Interviewer: The target is a flavodoxin family protein from Lachnospiraceae, possibly one domain of it, with this sequence: MSKILLFLGSPRKNGISHALAEQVVAGAKSAGAEIVTYNLNDEAIKGCQGCNYCRAHDGCATKDGLAPFYEHIDEVKGIVATFPIYFNSVSAQSKKLIDRSYPLLDENFSPRHPGMKLVTVFSHLAADETYYESVRAATNQTFLDAGCELVDSILGCGIETADQIPAELLERAFHAGVNLAK

The starting design is a 91-residue minibinder: GPLLSEHNGDEQEELQEFVEKSIYKARLRLEKLSDSTESNGGGPLTPEQIEKFREQQLRMVQNKARVEFPDDDQYNYAKDRFEELLDELLQ

Predicted starting complex, target first:
Amino acid sequence: MSKILLFLGSPRKNGISHALAEQVVAGAKSAGAEIVTYNLNDEAIKGCQGCNYCRAHDGCATKDGLAPFYEHIDEVKGIVATFPIYFNSVSAQSKKLIDRSYPLLDENFSPRHPGMKLVTVFSHLAADETYYESVRAATNQTFLDAGCELVDSILGCGIETADQIPAELLERAFHAGVNLAK
Amino acid sequence: GPLLSEHNGDEQEELQEFVEKSIYKARLRLEKLSDSTESNGGGPLTPEQIEKFREQQLRMVQNKARVEFPDDDQYNYAKDRFEELLDELLQ
Repeated sequence: MSKILLFLGSPRKNGISHALAEQVVAGAKSAGAEIVTYNLNDEAIKGCQGCNYCRAHDGCATKDGLAPFYEHIDEVKGIVATFPIYFNSVSAQSKKLIDRSYPLLDENFSPRHPGMKLVTVFSHLAADETYYESVRAATNQTFLDAGCELVDSILGCGIETADQIPAELLERAFHAGVNLAK
Repeated sequence: GPLLSEHNGDEQEELQEFVEKSIYKARLRLEKLSDSTESNGGGPLTPEQIEKFREQQLRMVQNKARVEFPDDDQYNYAKDRFEELLDELLQ
């Protein structure tokens, strides 16, 4: 059974990025995936402590709510992670994941755990889909550098409530989930 | 070879478990790397990609073994045995 990790970068469960991530998860489950969820707003998950342990060792020295992620990462087929964009950058919660991804790279910046599949889910209120494309590209690059294979990068922009998400976007999210689990 | 004492039995079991876990994880990493490369149209791993993977796995396991087995004989056993199994895996 394929193990897929869901990283929730939104502080709220009723937002656009969460609703899109639910469709990705539904797609992955339809393809037989098991879902393990990390809520990045959880106080048990800290930011990077800047200790540099991972420059010489696999994994992270901070033994907190992310400890199982590092311990079991080789059993993970893919990741879906959400990145609401608030004020010119991704949420503080999702930035924890970005910074805590350093252990996925060795001392020469080569991936320690290459080949995980990736779906990223972004949201922002600006209706212009290009408004934060540099933020989205930089965020995606973090995981590409870590050796992930980007399956899809989904954006929900200019949408105020989850019931307003276009059906085509929900369908795209579902298909991304199917492809994530293959 | 001579039978190991009961003292060495527990240490030998820990070494064997370390090596077995290490090669199991290397197999999973190799499978994901191979699957990802093929799904992106790259085909089977090239000899250069295999050697790069091999060198990285050896470094990762050597660093972990040095911490977990400070005794030089235990460290060298874990290092050398893992290398043998890794070479077998990469054939």

How does it sit?

Designer: Its first helix lies against target residues I73 to V76 and the loop at P114 and G115. Its second reaches A56, D58 and the loop from D106 to R112. All structures and outcomes here are model predictions, plausible but not checked by measurement.

Interviewer: What does the first step, R29V, do?

Designer: Binder R29, on the first helix, forms salt bridges with target D58 and D74. With valine the design ranks far lower, and the model cannot place it reliably. Pairing with those acids probably anchors the binder.

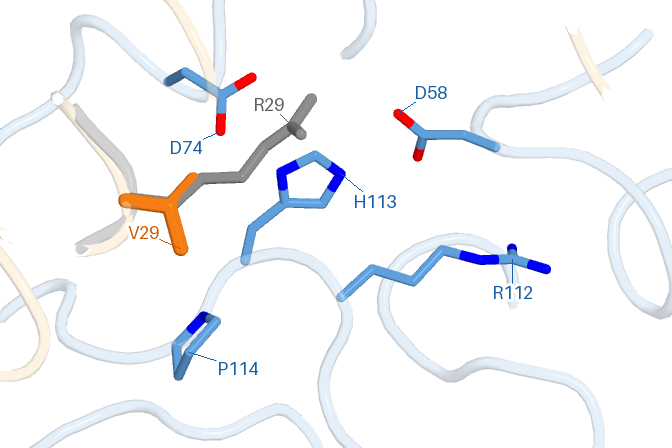
R29V laid onto the parent's pose near target D58 and D74, with the old side chain gray, the new one orange and target residues blue. Throughout, dashed lines are the polar contacts of just the one model drawn; only those that persist from model to model count as bonds in the text.

Interviewer: And S39R, further along that helix?

Designer: The serine only grazes target E149. The edit is expected to help, and this becomes the parent. Arginine makes a salt bridge with E149 and lies against target K117, apparently gaining more than the nearby positive charge costs.

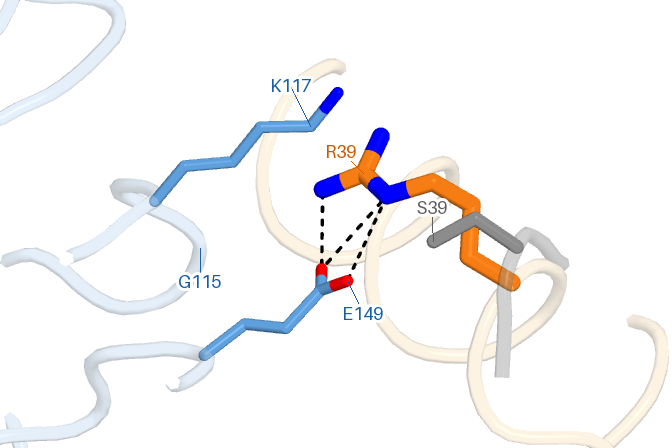
S39R with target G115, K117 and E149.

Interviewer: What about H7F?

Designer: H7, early in the first helix, has no lasting contact with the target. The ranking hardly moves, so the parent stays. Phenylalanine finds no partner either.

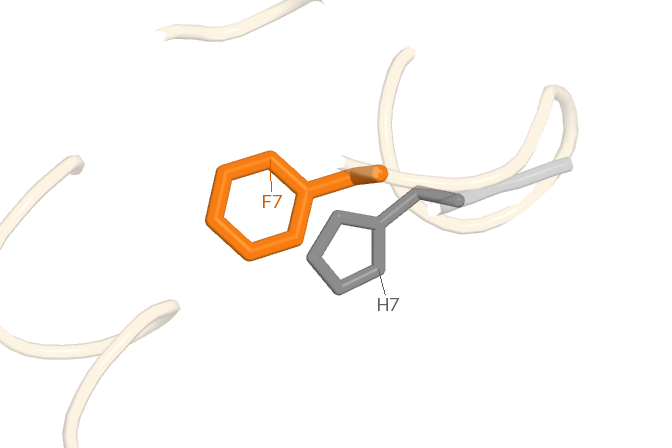
H7F, with no target residue near enough to draw.

Interviewer: What happens with K32R?

Designer: Binder K32, on the first helix, hydrogen-bonds to the target backbone at I73, D74 and V76. The arginine version is predicted to bind far better and is carried forward. It keeps the bonds to I73 and V76, adds others to the backbone of H113 and P114, forms a salt bridge with D74, and rests against G115 and M116. Its broad guanidinium group has more hydrogen-bond donors than lysine's amine, which probably lets it span both stretches of backbone.

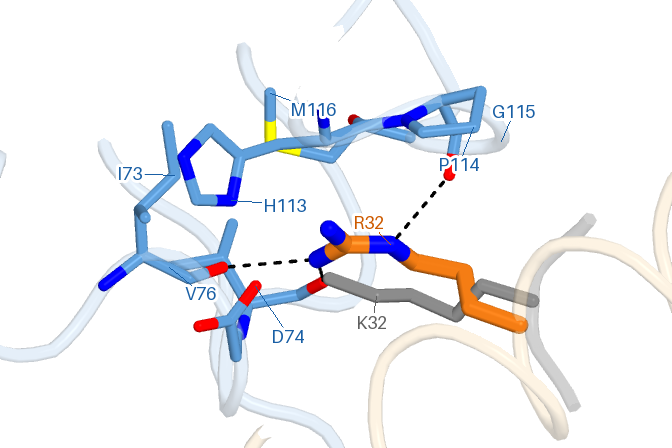
K32R among target I73, D74, V76 and H113 to M116.

Interviewer: How does R39K fare?

Designer: R39 pairs with target E149 and leans on K117. Lysine underperforms badly in silico and is dropped. The salt bridge disappears, as does binder S36's contact with target G115, while the charge stays near K117. Lysine seems to keep the repulsion without the compensation.

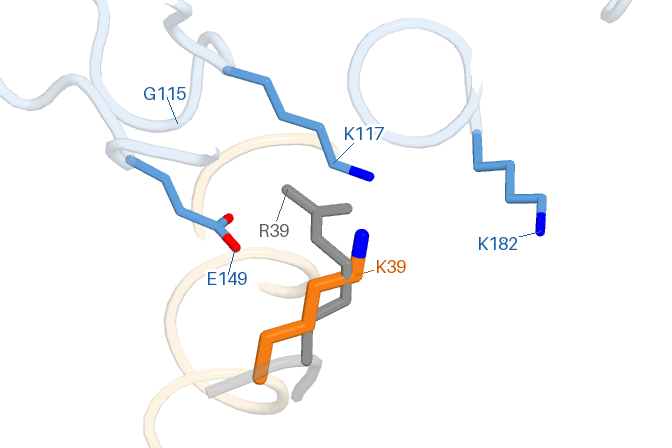
R39K with target G115, K117, E149 and K182.

Interviewer: And R39S, back to the original residue?

Designer: That replaces the same arginine beside E149 and K117, now with R32 present. It ranks lower, so R39 stays. Serine just brushes E149, presumably too short and lacking the charge to hold it.

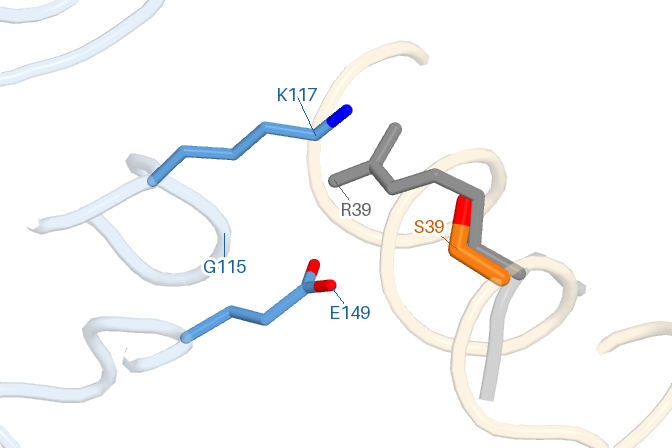
R39S with target G115, K117 and E149.

Interviewer: What does R29Y do?

Designer: It exchanges the arginine bridging target D58 and D74 for tyrosine. This is expected to hurt greatly, and no dependable pose emerges, so R29 remains. Bulk and a hydroxyl apparently cannot replace the positive charge.

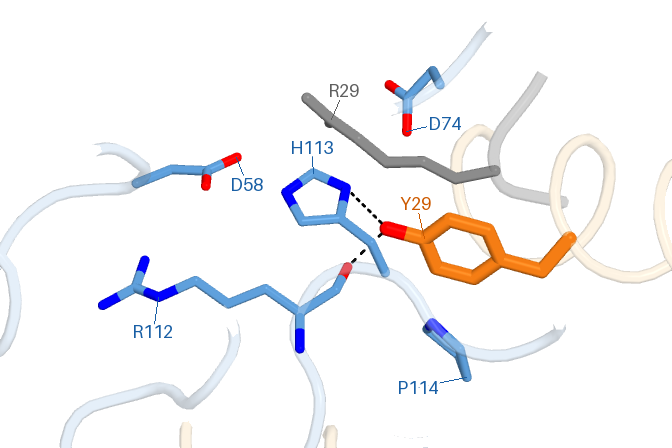
R29Y near target D58, D74 and R112 to P114.

Interviewer: How about S36Y?

Designer: Binder S36, a helical turn beyond R32, sits against target G115. The design ranks about level, and the parent is unchanged. Tyrosine still meets G115 and also reaches E149, so a large ring fits, but the extra contact brings no evident gain.

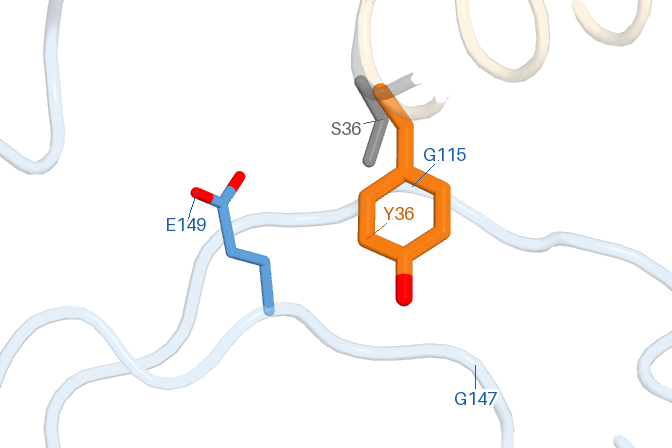
S36Y with target G115, G147 and E149.

Interviewer: What comes of N40P?

Designer: N40, on the first helix, lightly touches target E149. Predicted binding is far worse, and the edit is discarded. Proline makes no stable contact, while binder S36 loses G115 and R39 stops leaning on K117. Proline lacks the backbone hydrogen a helix uses, so it may distort this stretch.

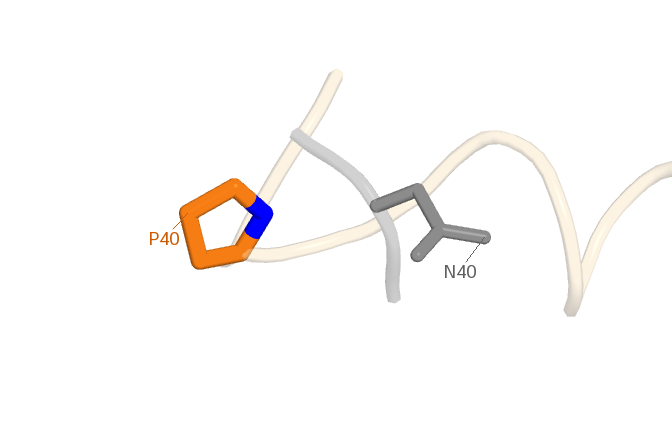
N40P, with the old binder laid onto the new pose and no target residue near enough to draw.

Interviewer: And K21H?

Designer: K21, earlier on that helix, forms a salt bridge with target E71. The edit makes little difference in silico and is not kept. Histidine does not engage the target, and binder K25 loses its own bridge to E71, suggesting that these pairings contribute little.

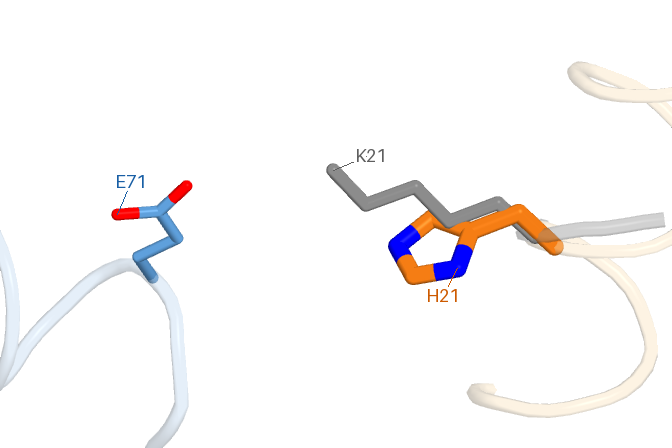
K21H with target E71.

Interviewer: What does N63G do on the second helix?

Designer: N63 hydrogen-bonds to the backbone of target A56. The variant ranks much like the parent, which stays. Glycine only skims target H57, so that bond looks dispensable.

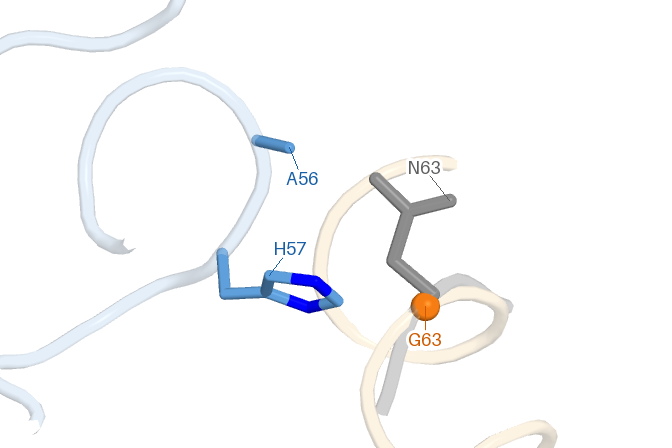
N63G with target A56 and H57.

Interviewer: What about R39L?

Designer: Here leucine replaces the arginine that meets target E149 and K117. It is predicted to bind worse and is set aside. Leucine makes only faint contact with either, and a hydrophobic side chain cannot supply the salt bridge that seems to matter here.

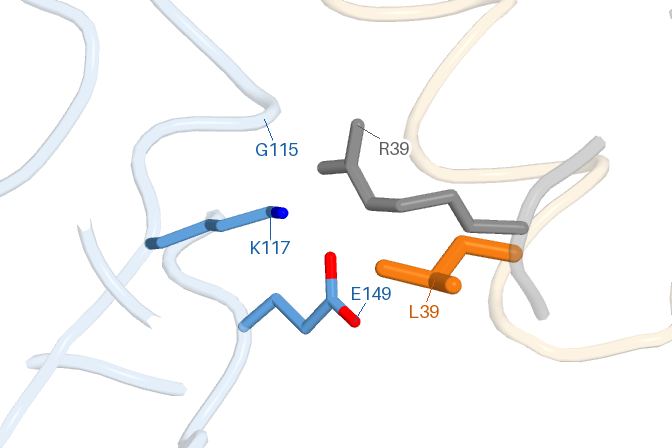
R39L with target G115, K117 and E149.

Interviewer: And R29F?

Designer: The arginine between target D58 and D74 becomes phenylalanine. The design ranks far lower and is dropped, with no trustworthy placement on the target. Valine, tyrosine and phenylalanine differ in shape but all lack charge, which points to the lost salt bridges.

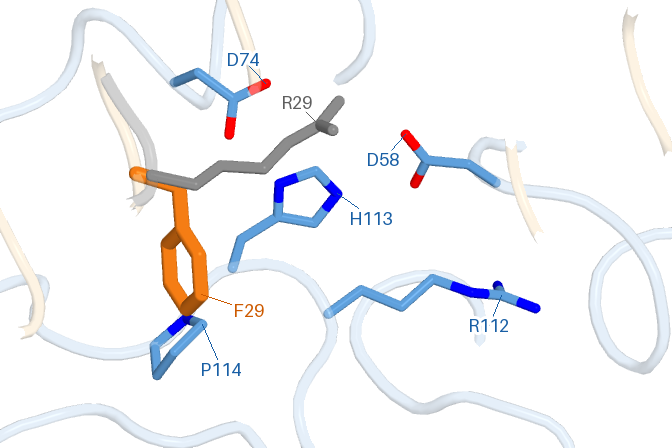
R29F laid onto the parent's pose near target D58, D74 and R112 to P114.

Interviewer: How does M60Q fare?

Designer: M60, on the second helix, lies against target D58 and R112. The edit is expected neither to help nor to hurt, so methionine stays. Glutamine gives up D58 but still touches R112 and hydrogen-bonds to it. Elsewhere, binder R32 trades its hydrogen bond to H113 for simple contact, and K25 loses its bridge to E71. Gains and losses may cancel.

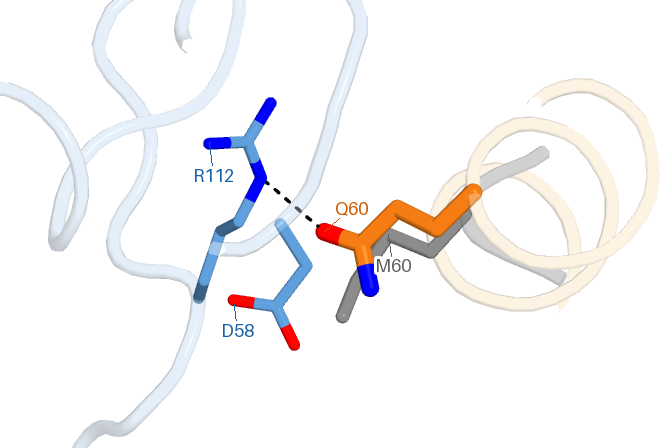
M60Q with target D58 and R112.

Interviewer: What happens with N40Q?

Designer: The asparagine makes only glancing contact with target E149. Glutamine outperforms it in silico, giving a new parent. Longer by one carbon, it settles against E149, and binder S36 gains a hydrogen bond to that glutamate. The added reach, with a side chain well suited to helices, probably steadies this patch.

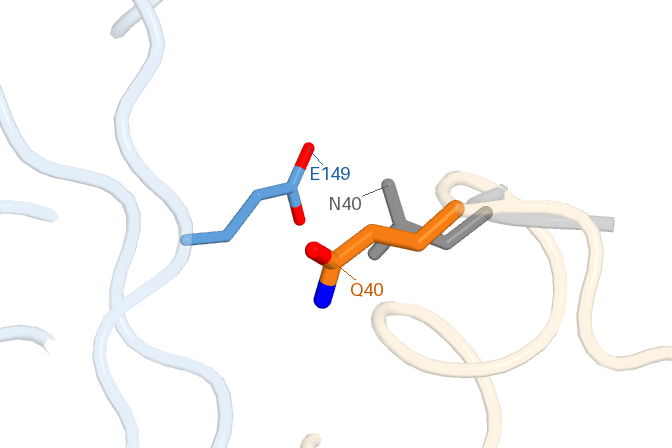
N40Q with target E149.

Interviewer: And S36T?

Designer: In this parent, S36 touches target G115 and hydrogen-bonds to E149. Threonine ranks far lower and is not adopted. It stays against G115 and bonds to its backbone, but the bond to E149 goes, along with binder Q40's contact there. Since tyrosine is tolerated in the earlier parent, size alone is an unlikely cause. Branching next to the backbone may be what unsettles the patch.

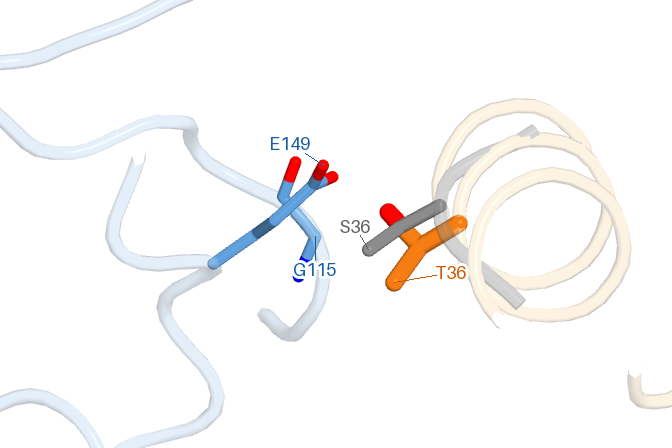
S36T with target G115 and E149.

Interviewer: What does L28D do?

Designer: L28, on the first helix, rests against target D74. The edit is expected to hurt severely, so leucine stays. The model finds no convincing pose. Aspartate would put a negative charge beside target D74 and E75, so repulsion is a likely cause, perhaps together with lost packing.

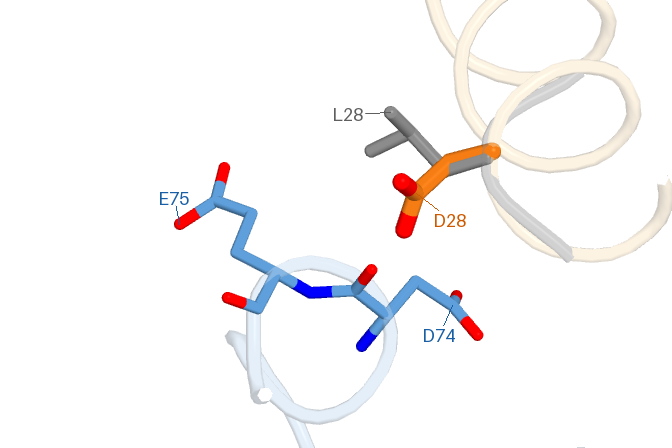
L28D laid onto the parent's pose near target D74 and E75.

Interviewer: Which design comes out best overall?

Designer: The one combining S39R, K32R and N40Q. It ranks far higher than the start, and the model is confident in its interface. Its sequence is: GPLLSEHNGDEQEELQEFVEKSIYKARLRLERLSDSTERQGGGPLTPEQIEKFREQQLRMVQNKARVEFPDDDQYNYAKDRFEELLDELLQ

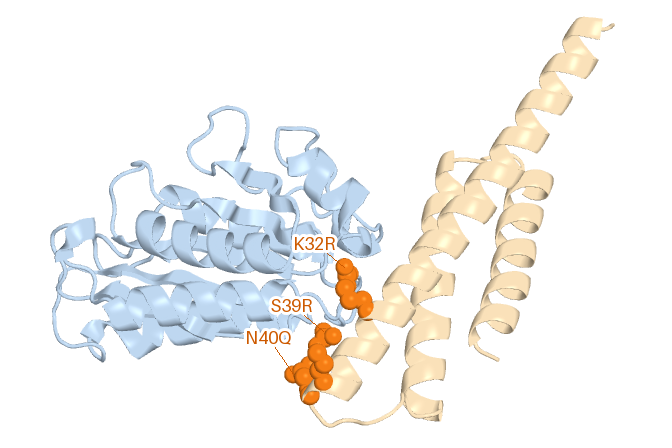
The whole final complex, with the target pale blue, the binder pale orange and side chains that differ from the start as orange spheres.

Interviewer: What does this target want from a binder?

Designer: The predictions favor a first helix presenting arginines to acids and exposed backbone. Binder R29 bridges target D58 and D74, R32 ties the backbone at I73 and V76 to that at H113 and P114, and R39 pairs with E149. Around E149 they also favor glutamine at binder position 40, with serine at 36 supplying a hydrogen bond. Leucine suits position 28, against D74.

They argue against uncharged replacements at 29 or 39, lysine in place of arginine at 32 or 39, aspartate at 28, threonine at 36 and proline at 40. Positions 7, 21, 60 and 63 look more forgiving, though each is judged on a single edit. Binder Q56 and R59 hold the target loop around D106 in the model, but no step tests how much they matter.